# Antibody Fv variants against a Parcubacteria nucleotidyl transferase domain protein

The target was a polymerase nucleotidyl transferase domain-containing protein from the Parcubacteria group, or possibly one domain of it. The modelled site spanned a helix face and the neighboring strand and loops.

Target sequence: MSEKEKTSQIIKETLIKNGADFVALFGSFARGNEKAGSDVDILVNFKKPISLFDHAGIEIDLENKTGRKVDLVTEKSLSKYMRPFIMNELVTLYEGR

Starting antibody Fv: VH: QVQLVQSGAEVKKPGASVKVSCKASGYLSRYSAFHWVRQAPGQGLEWMGYIEHGSIMINYHQNFKDRVTMTRDTSISTAYMELSRLRSDDTAVYYCARVDLLIAELGGIDPWGQGTTVTVSS VL: DIVMSQSPSSLSASVGDRVTITCKSSQSVRSKIYGKDLLAWYQQKPGKSPKLLIYWASTRASGVPDRFSGSGSGTDFTLTISSLQPEDFATYYCQQLSDDFTFGQGTKLEIK

Predicted starting complex, target first:
């Protein structure tokens, strides 16, 4: 299993365990041009809203497991300026329902 | 210890916009979030939204989402809140405040800026 | 929105009195990851910024005198000041930090 495939599996498993019903990559991991030090950018949806503190806790858990900085974002929390760019490059890891 | 210093008082006419700055001194973790809270004269505290220091996450209270824009410039440790299409009932003191999201580093929502008075009148 | 209902709206008390302020949330404010209630208490004096007193429902912030204590869980929370001092006359707010970060309407504590 490649480093990217291992990273993607960790992300998917962790987020599904925490109630995610949608998980996608964006940024360099979505474009396929990631480097050894690249952050992992993740768009997530949770079935039930989670607190900002729980969100940060999940983000830290992913960083510990993947060994990379993780930006875990929800669509609600995206800035107006970034939203179109992010939505155009998504690579879906998990979609429930 | 982190301190937050806000820009000075503003007087605006209805329909204008105001942009308040909040400069942090000291170290901010990537898990810091800048919250904006306002208080109309003689009234309670009203949460407006937050912007994270180290990520692209922003969250606006429903009452402000059409009119508020929160931004930050991490190179100068400064957060901004802009409120457009001002009305007379937007007259208030606007506070910035920090939340550190790491439980081990938490003192809670602390510190708060000194407040910025915005007056909206004809 | 999680609605925070704070009572009383105001009260008068004397130096040395024990006072209790309550705060009720419309739904649980518990963090699933940390197993703690995301509830804070603030003191605000006229013309000043709010000051954090209590976070996680019952943890005193640094530098806060031990006469201030927070208690409760779930949806029902209490701030207690065990022996009022002259500097404690202020307005007190609760805040939930679980979703939308809403405040109670405040309790004005006046000296008698």
């Amino acid at each position: 299993m490649s480093e990217k495939e291992k990273t993607s599996q960790i992300i998917k498993e962790t987020l599904i365990k925490n109630g995610a019903d949608f998980v996608a990559l964006f940024g360099s991991f979505a474009r396929g041009n990631e480097k050894a030090g690249s952050d992992v950018d993740i768009l997530v949806n949770f079935k039930k809203p989670i607190s900002l503190f729980d969100h940060a806790g999940i983000e830290i858990d992913l960083e510990n497991k993947t060994g990379r900085k993780v930006d875990l974002v929800t669509e609600k929390s995206l800035s107006k300026y970034m939203r179109p760019f992010i939505m155009n490059e998504l690579v879906t890891l998990y979609e429930g329902r | 210890q982190v301190q937050l210093v806000q820009s000075g008082a503003e007087v605006k006419k209805p329909g204008a916009s105001v942009k308040v700055s909040c400069k942090a001194s000291g170290y901010l973790s990537r898990y810091s979030a800048f919250h904006w809270v306002r208080q109309a004269p003689g009234q309670g505290l009203e949460w407006m939204g937050y912007i994270e220091h180290g990520s692209i996450m922003i969250n606006y209270h429903q009452n402000f989402k059409d009119r508020v824009t929160m931004t930050r410039d991490t190179s100068i440790s400064t957060a901004y809140m802009e409120l457009s299409r001002l009305r007379s009932d937007d007259t208030a003191v606007y506070y910035c405040a920090r939340v550190d999201l790491l439980i081990a580093e938490l003192g809670g929502i602390d510190p708060w800026g000194q407040g910025t008075t915005v007056t909206v009148s004809s | 929105d999680i609605v925070m209902s704070q009572s009383p709206s105001s009260l008068s008390a004397s130096v040395g009195d024990r006072v209790t302020i309550t705060c009720k949330s419309s739904q649980s404010v518990r963090s699933k990851i940390y197993g703690k209630d995301l509830l804070a208490w603030y003191q605000q004096k006229p013309g000043k910024s709010p000051k954090l007193l209590i976070y996680w429902a019952s943890t005193r912030a640094s530098g806060v005198p031990d006469r201030f204590s927070g208690s409760g869980s779930g949806t029902d929370f209490t701030l207690t000041i065990s022996s009022l001092q002259p500097e404690d006359f202020a307005t007190y707010y609760c805040q939930q930090l679980s979703d939308d970060f809403t405040f109670g309407q405040g309790t004005k504590l006046e000296i008698k």

The target's helix presented hydrophobic Leu52 and Phe53 alongside acidic Asp54, Glu59 and Glu63, with Val70 to Ser79 forming much of the remaining site. All structures and binding changes here were predicted by computer, and none was measured experimentally. Residues are numbered sequentially along each chain, not by an antibody scheme. Each mutant was built from and compared with the incumbent, the best design up to that point.

1. Heavy-chain Y31H left computed binding about the same. In CDR-H1, tyrosine had rested against target Ile60 and hydrogen-bonded to Glu63. Histidine did both and added a hydrogen bond to Glu59, while heavy-chain Ile58 lost contact with target Ser79. The starting design remained the incumbent.

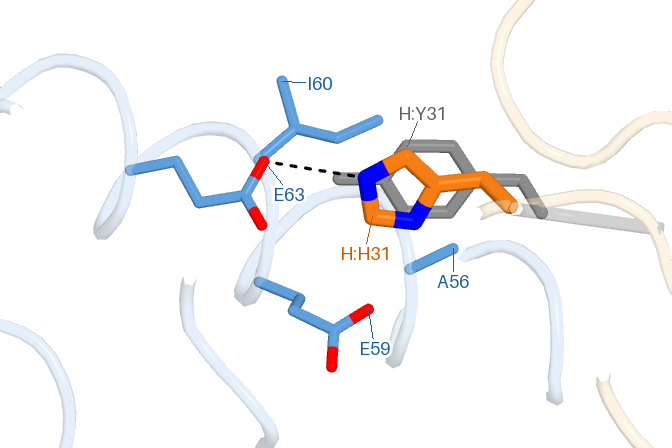
Heavy-chain Y31H, with the old side chain in gray, the new in orange, and target Ala56, Glu59, Ile60 and Glu63 in blue. Each close-up shows one of several predicted models, with close polar atoms joined by dashes; the description keeps to bonds found in a majority of the models.

2. Heavy-chain L102I with light-chain L97F/F101V was computed to be neutral. Either residue at heavy-chain 102 only grazed target Ile60. In CDR-L3, Phe97 took over leucine's contact with target Phe53, and the shorter Val101 no longer reached target Leu52.

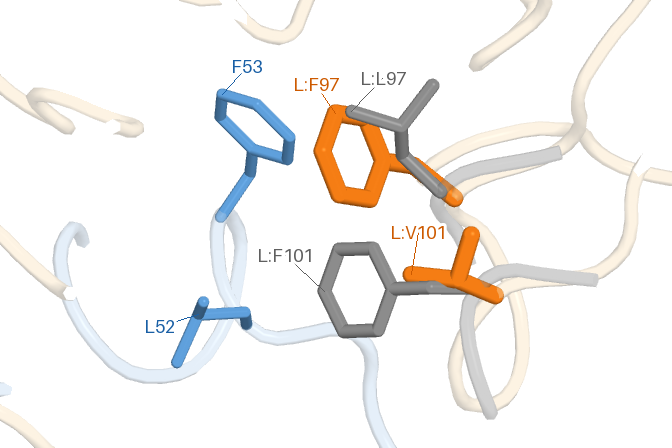
Light-chain L97F/F101V beside target Leu52 and Phe53.

3. Heavy-chain R30L made little difference to computed binding. Arginine had formed a salt bridge with target Glu63 and a hydrogen bond to the Val70 backbone, but lay close to positively charged Lys69. Leucine kept only the packing against Lys69, so relief from repulsion may have offset the lost bonds.

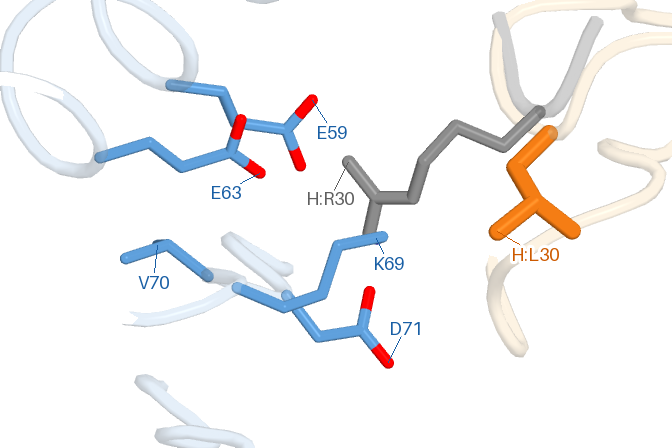
Heavy-chain R30L near target Glu63, Lys69 and Val70.

4. Heavy-chain Y31R was predicted to stabilize the complex and became the incumbent. Tyrosine's contacts with target Ile60 and Glu63 gave way to packing against Ala56 and a salt bridge with Glu59. A full positive charge probably suited this acidic stretch better than hydrogen bonds from tyrosine or histidine.

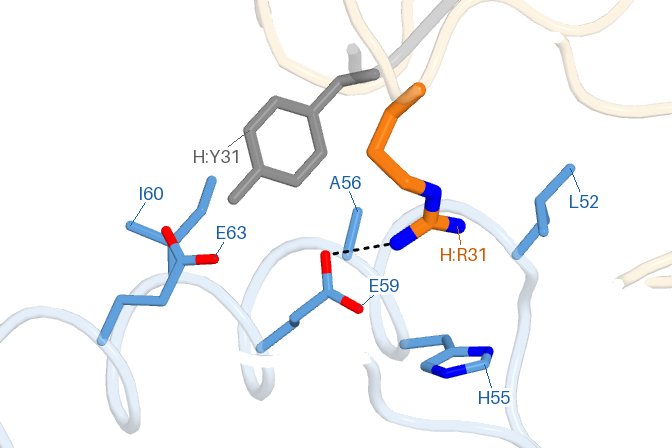
Heavy-chain Y31R with target Ala56, Glu59, Ile60 and Glu63.

5. Light-chain D99L was computed to be favorable and was carried forward. The CDR-L3 aspartate had no consistent partner, whereas leucine lay against target Pro49. The gain plausibly came from covering the nonpolar proline ring with a hydrophobic side chain.

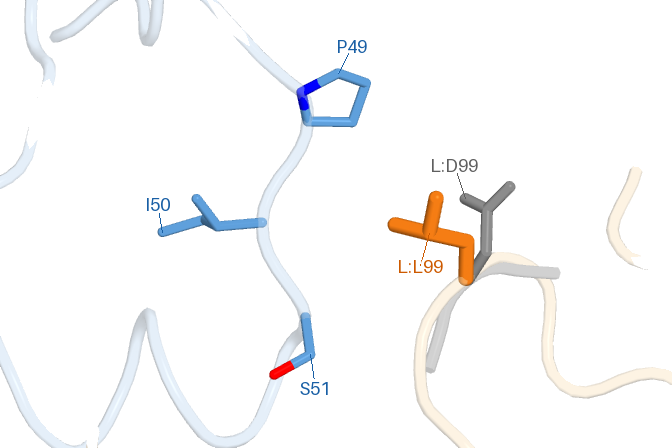
Light-chain D99L beside target Pro49, Ile50 and Ser51.

6. With heavy-chain R30G/I58K and light-chain F101V, computed binding went down sharply. Gly30 lost the bonds to target Glu63 and Val70, and Val101 lost target Leu52. In CDR-H2, Lys58 gave up a backbone-to-backbone hydrogen bond with target Ser77 and packing against Ser79. New bonds elsewhere, to target Glu63 and Ser51, did not compensate. Mutants 2 and 3 had tolerated losing Phe101 and Arg30, which suggested Lys58 or glycine's flexibility as the cause, though neither was isolated.

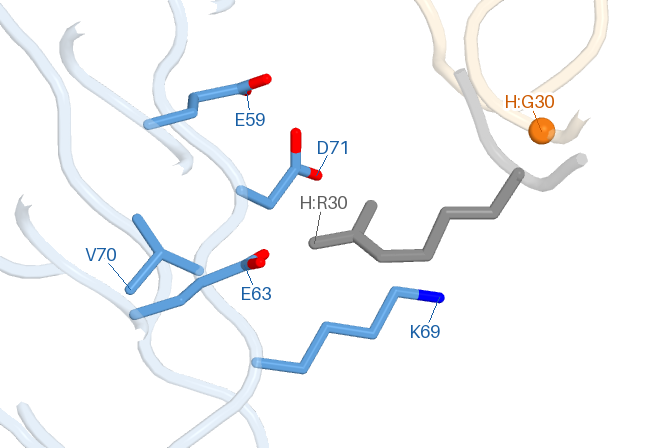
Heavy-chain R30G near target Glu63, Lys69 and Val70.

7. Heavy-chain V99L had no clear effect on predicted stability and was not kept. Both aliphatic side chains met target Phe53 from CDR-H3, so the extra carbon found no new partner. Heavy-chain Arg31 lost some packing against target Glu59.

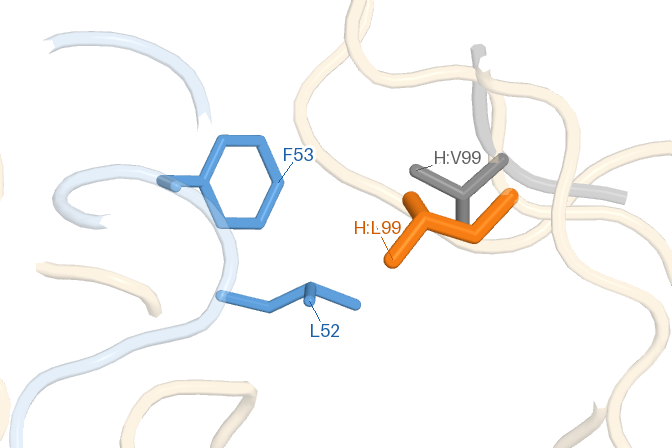
Heavy-chain V99L with target Leu52 and Phe53.

8. Light-chain L97F was predicted to destabilize the complex. Both residues touched target Phe53, so the contacts did not explain the drop. The larger ring may have crowded CDR-L3, a cost perhaps eased in mutant 2 by the smaller light-chain Val101.

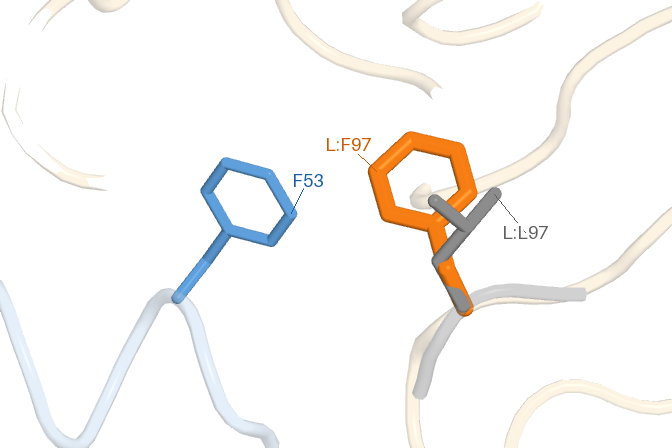
Light-chain L97F next to target Phe53.

9. Heavy-chain A33V/N59F with light-chain S31I was computed to be unfavorable. Val33 made firmer contact with target Leu52, while Phe59 lost asparagine's faint contact with target Lys76 and Ser77. In CDR-L1, Ile31 exchanged a hydrogen bond to target Asp54 for packing against Ser51 and Phe53, and light-chain Leu97 lost Phe53. Depriving Asp54 of a polar partner may have outweighed the added packing, but no single substitution could be blamed.

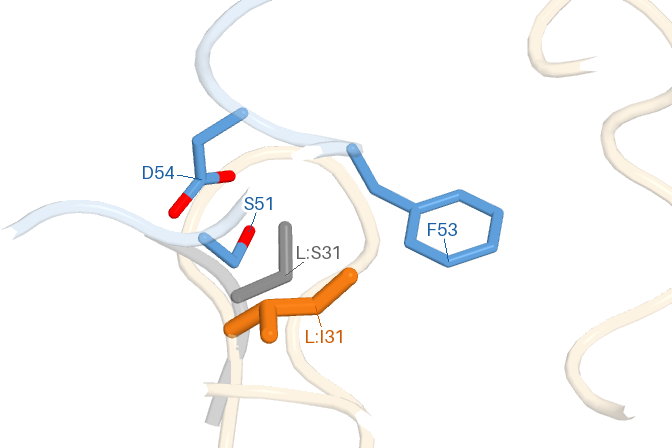
Light-chain S31I among target Ser51, Phe53 and Asp54.

10. With heavy-chain V99L/A104S/I109F, computed binding went up, giving a new incumbent. Leu99 still met target Phe53, and positions 104 and 109 had no lasting target contact before or after. Elsewhere, heavy-chain Ser55 gained a hydrogen bond to target Asp71. Since V99L alone had been neutral, the gain seemed to need at least one of the other substitutions, perhaps to shape CDR-H3.

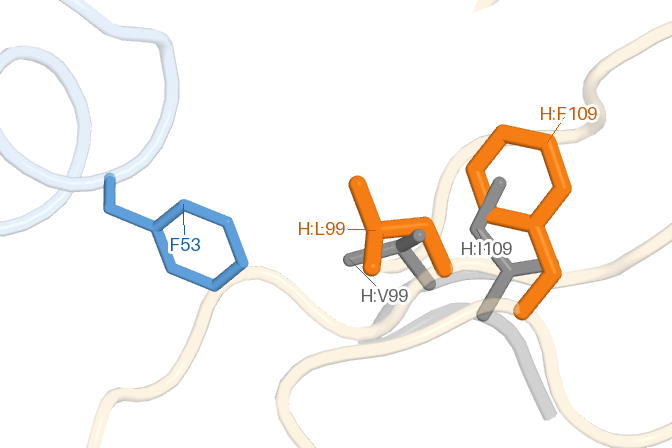
Heavy-chain V99L/I109F with target Phe53.

11. Heavy-chain E52M was computed to be favorable and was retained. Both residues merely brushed target Leu52 from CDR-H2. Light-chain Leu99 gained contact with target Ile50, and the heavy-chain Ser55 hydrogen bond disappeared. The contacts gave no clear explanation, though removing a charge beside a hydrophobic patch may have made burial less costly.

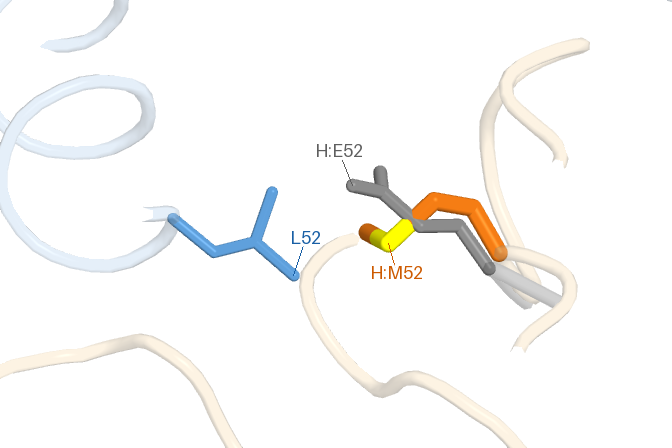
Heavy-chain E52M near target Leu52.

12. Light-chain I33W left predicted stability essentially unchanged. Tryptophan preserved the backbone hydrogen bond to target Asp54 and the packing against Asp54 and Ile58, and extended to Gly57 and Asp61. Covering this partly polar surface apparently added little, and isoleucine stayed.

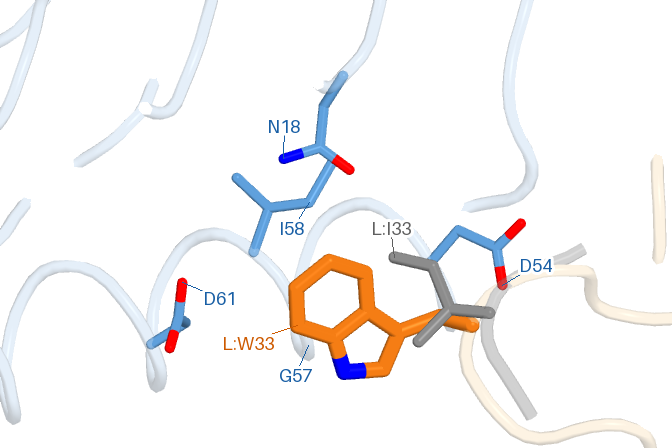
Light-chain I33W with target Asp54, Gly57, Ile58 and Asp61.

13. Light-chain Y34F was predicted to be neutral. Phenylalanine kept this CDR-L1 position against target Gly57 and also touched Phe53, suggesting that the tyrosine hydroxyl contributed little.

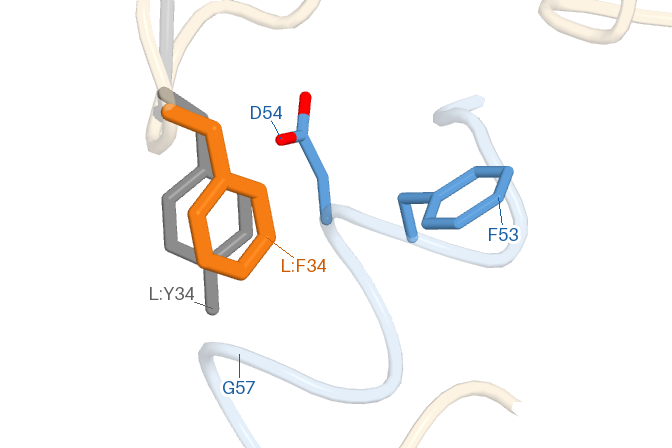
Light-chain Y34F beside target Phe53, Asp54 and Gly57.

14. Heavy-chain I56G/I58T with light-chain I33V was predicted to destabilize the complex greatly. Gly56 abandoned the target's hydrophobic cluster of Phe26, Val73 and Leu78, and Thr58 lost the backbone bond to target Ser77. Heavy-chain Met57, between them, came away from Val73. Light-chain Val33 retained isoleucine's contacts, so the two CDR-H2 substitutions were the likelier cause.

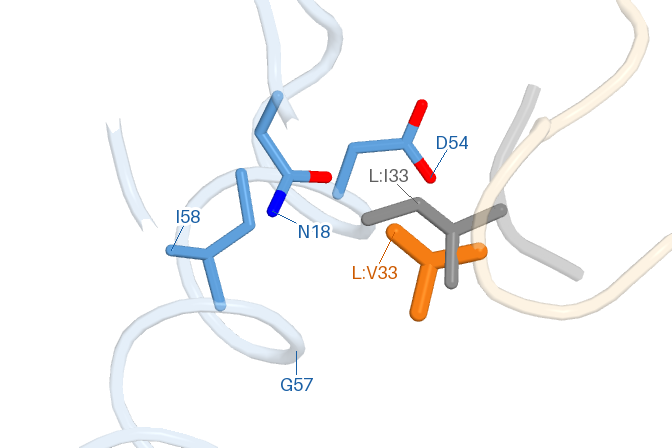
Light-chain I33V with target Asp54, Gly57 and Ile58.

15. With light-chain F101V, computed binding held roughly level. Valine fell short of target Leu52, and light-chain Leu99 lost target Ile50. The ring may have been dispensable because heavy-chain Tyr50 and Leu101 also covered Leu52.

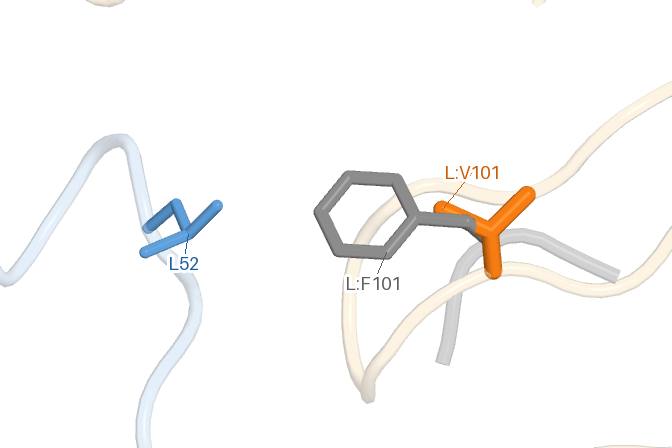
Light-chain F101V near target Leu52.

16. Heavy-chain R30Q was computed to be neither favorable nor unfavorable. Glutamine lost arginine's salt bridge with target Glu63 and its hydrogen bond to the Val70 backbone. As with R30L, these bonds seemed to offer little net benefit, possibly because water could replace them.

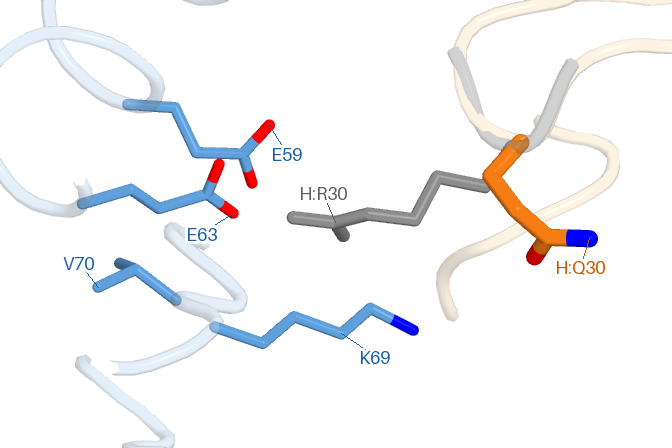
Heavy-chain R30Q near target Glu63, Lys69 and Val70.

17. Light-chain K32R did not appreciably move computed binding. Arginine kept the backbone hydrogen bond to target Asp54 and added a hydrogen bond to Asn18, which was not enough to displace the incumbent.

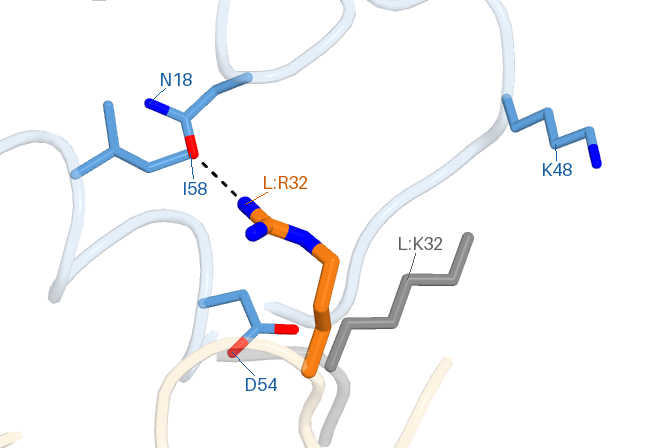
Light-chain K32R with target Asn18, Lys48, Asp54 and Ile58.

The best design was mutant 11, whose predicted binding was far better than that of the start. It carried heavy-chain Y31R/E52M/V99L/A104S/I109F and light-chain D99L, and its interface was modelled with confidence.

Final design: VH: QVQLVQSGAEVKKPGASVKVSCKASGYLSRRSAFHWVRQAPGQGLEWMGYIMHGSIMINYHQNFKDRVTMTRDTSISTAYMELSRLRSDDTAVYYCARLDLLISELGGFDPWGQGTTVTVSS VL: DIVMSQSPSSLSASVGDRVTITCKSSQSVRSKIYGKDLLAWYQQKPGKSPKLLIYWASTRASGVPDRFSGSGSGTDFTLTISSLQPEDFATYYCQQLSLDFTFGQGTKLEIK

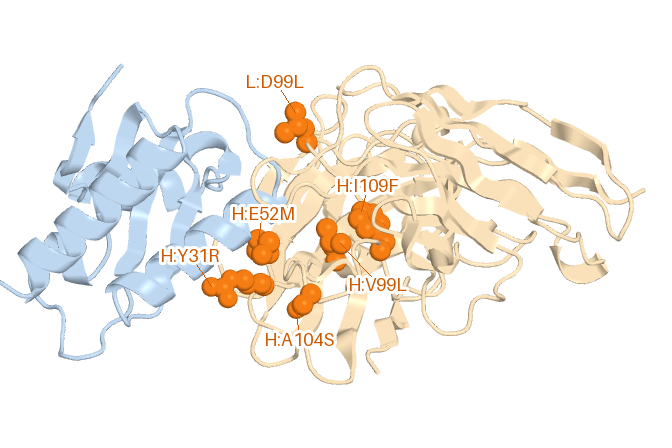
The whole final complex, with the target in pale blue, the binder in pale orange and side chains that differ from the start as orange spheres.

Against this target, the predictions favored hydrophobic coverage of two patches. Target Leu52 and Phe53 were surrounded by heavy-chain Tyr50, Leu99 and Leu101 and light-chain Leu38, Leu97 and the replaceable Phe101. At the second patch, heavy-chain Ile56 covered target Phe26, Val73 and Leu78, with heavy-chain Met57 alongside and Ile58 pairing backbones with target Ser77. Both large computed losses included substitutions in this CDR-H2 segment.

Around those patches, the predictions favored arginine at heavy-chain 31, facing target Glu59 and Glu63, and nonpolar residues over acids at heavy-chain 52 and light-chain 99. Heavy-chain Ser104 and Phe109 were supported only as a set with Leu99. Light-chain residues 31 to 33 supplied hydrogen bonds to target Asp54, while heavy-chain 30 and light-chain 32 to 34 tolerated the single substitutions tried. The predictions argued against phenylalanine alone at light-chain 97 and, less certainly because they came in combinations, against glycine at heavy-chain 56, polar residues at heavy-chain 58 and loss of the hydroxyl at light-chain 31.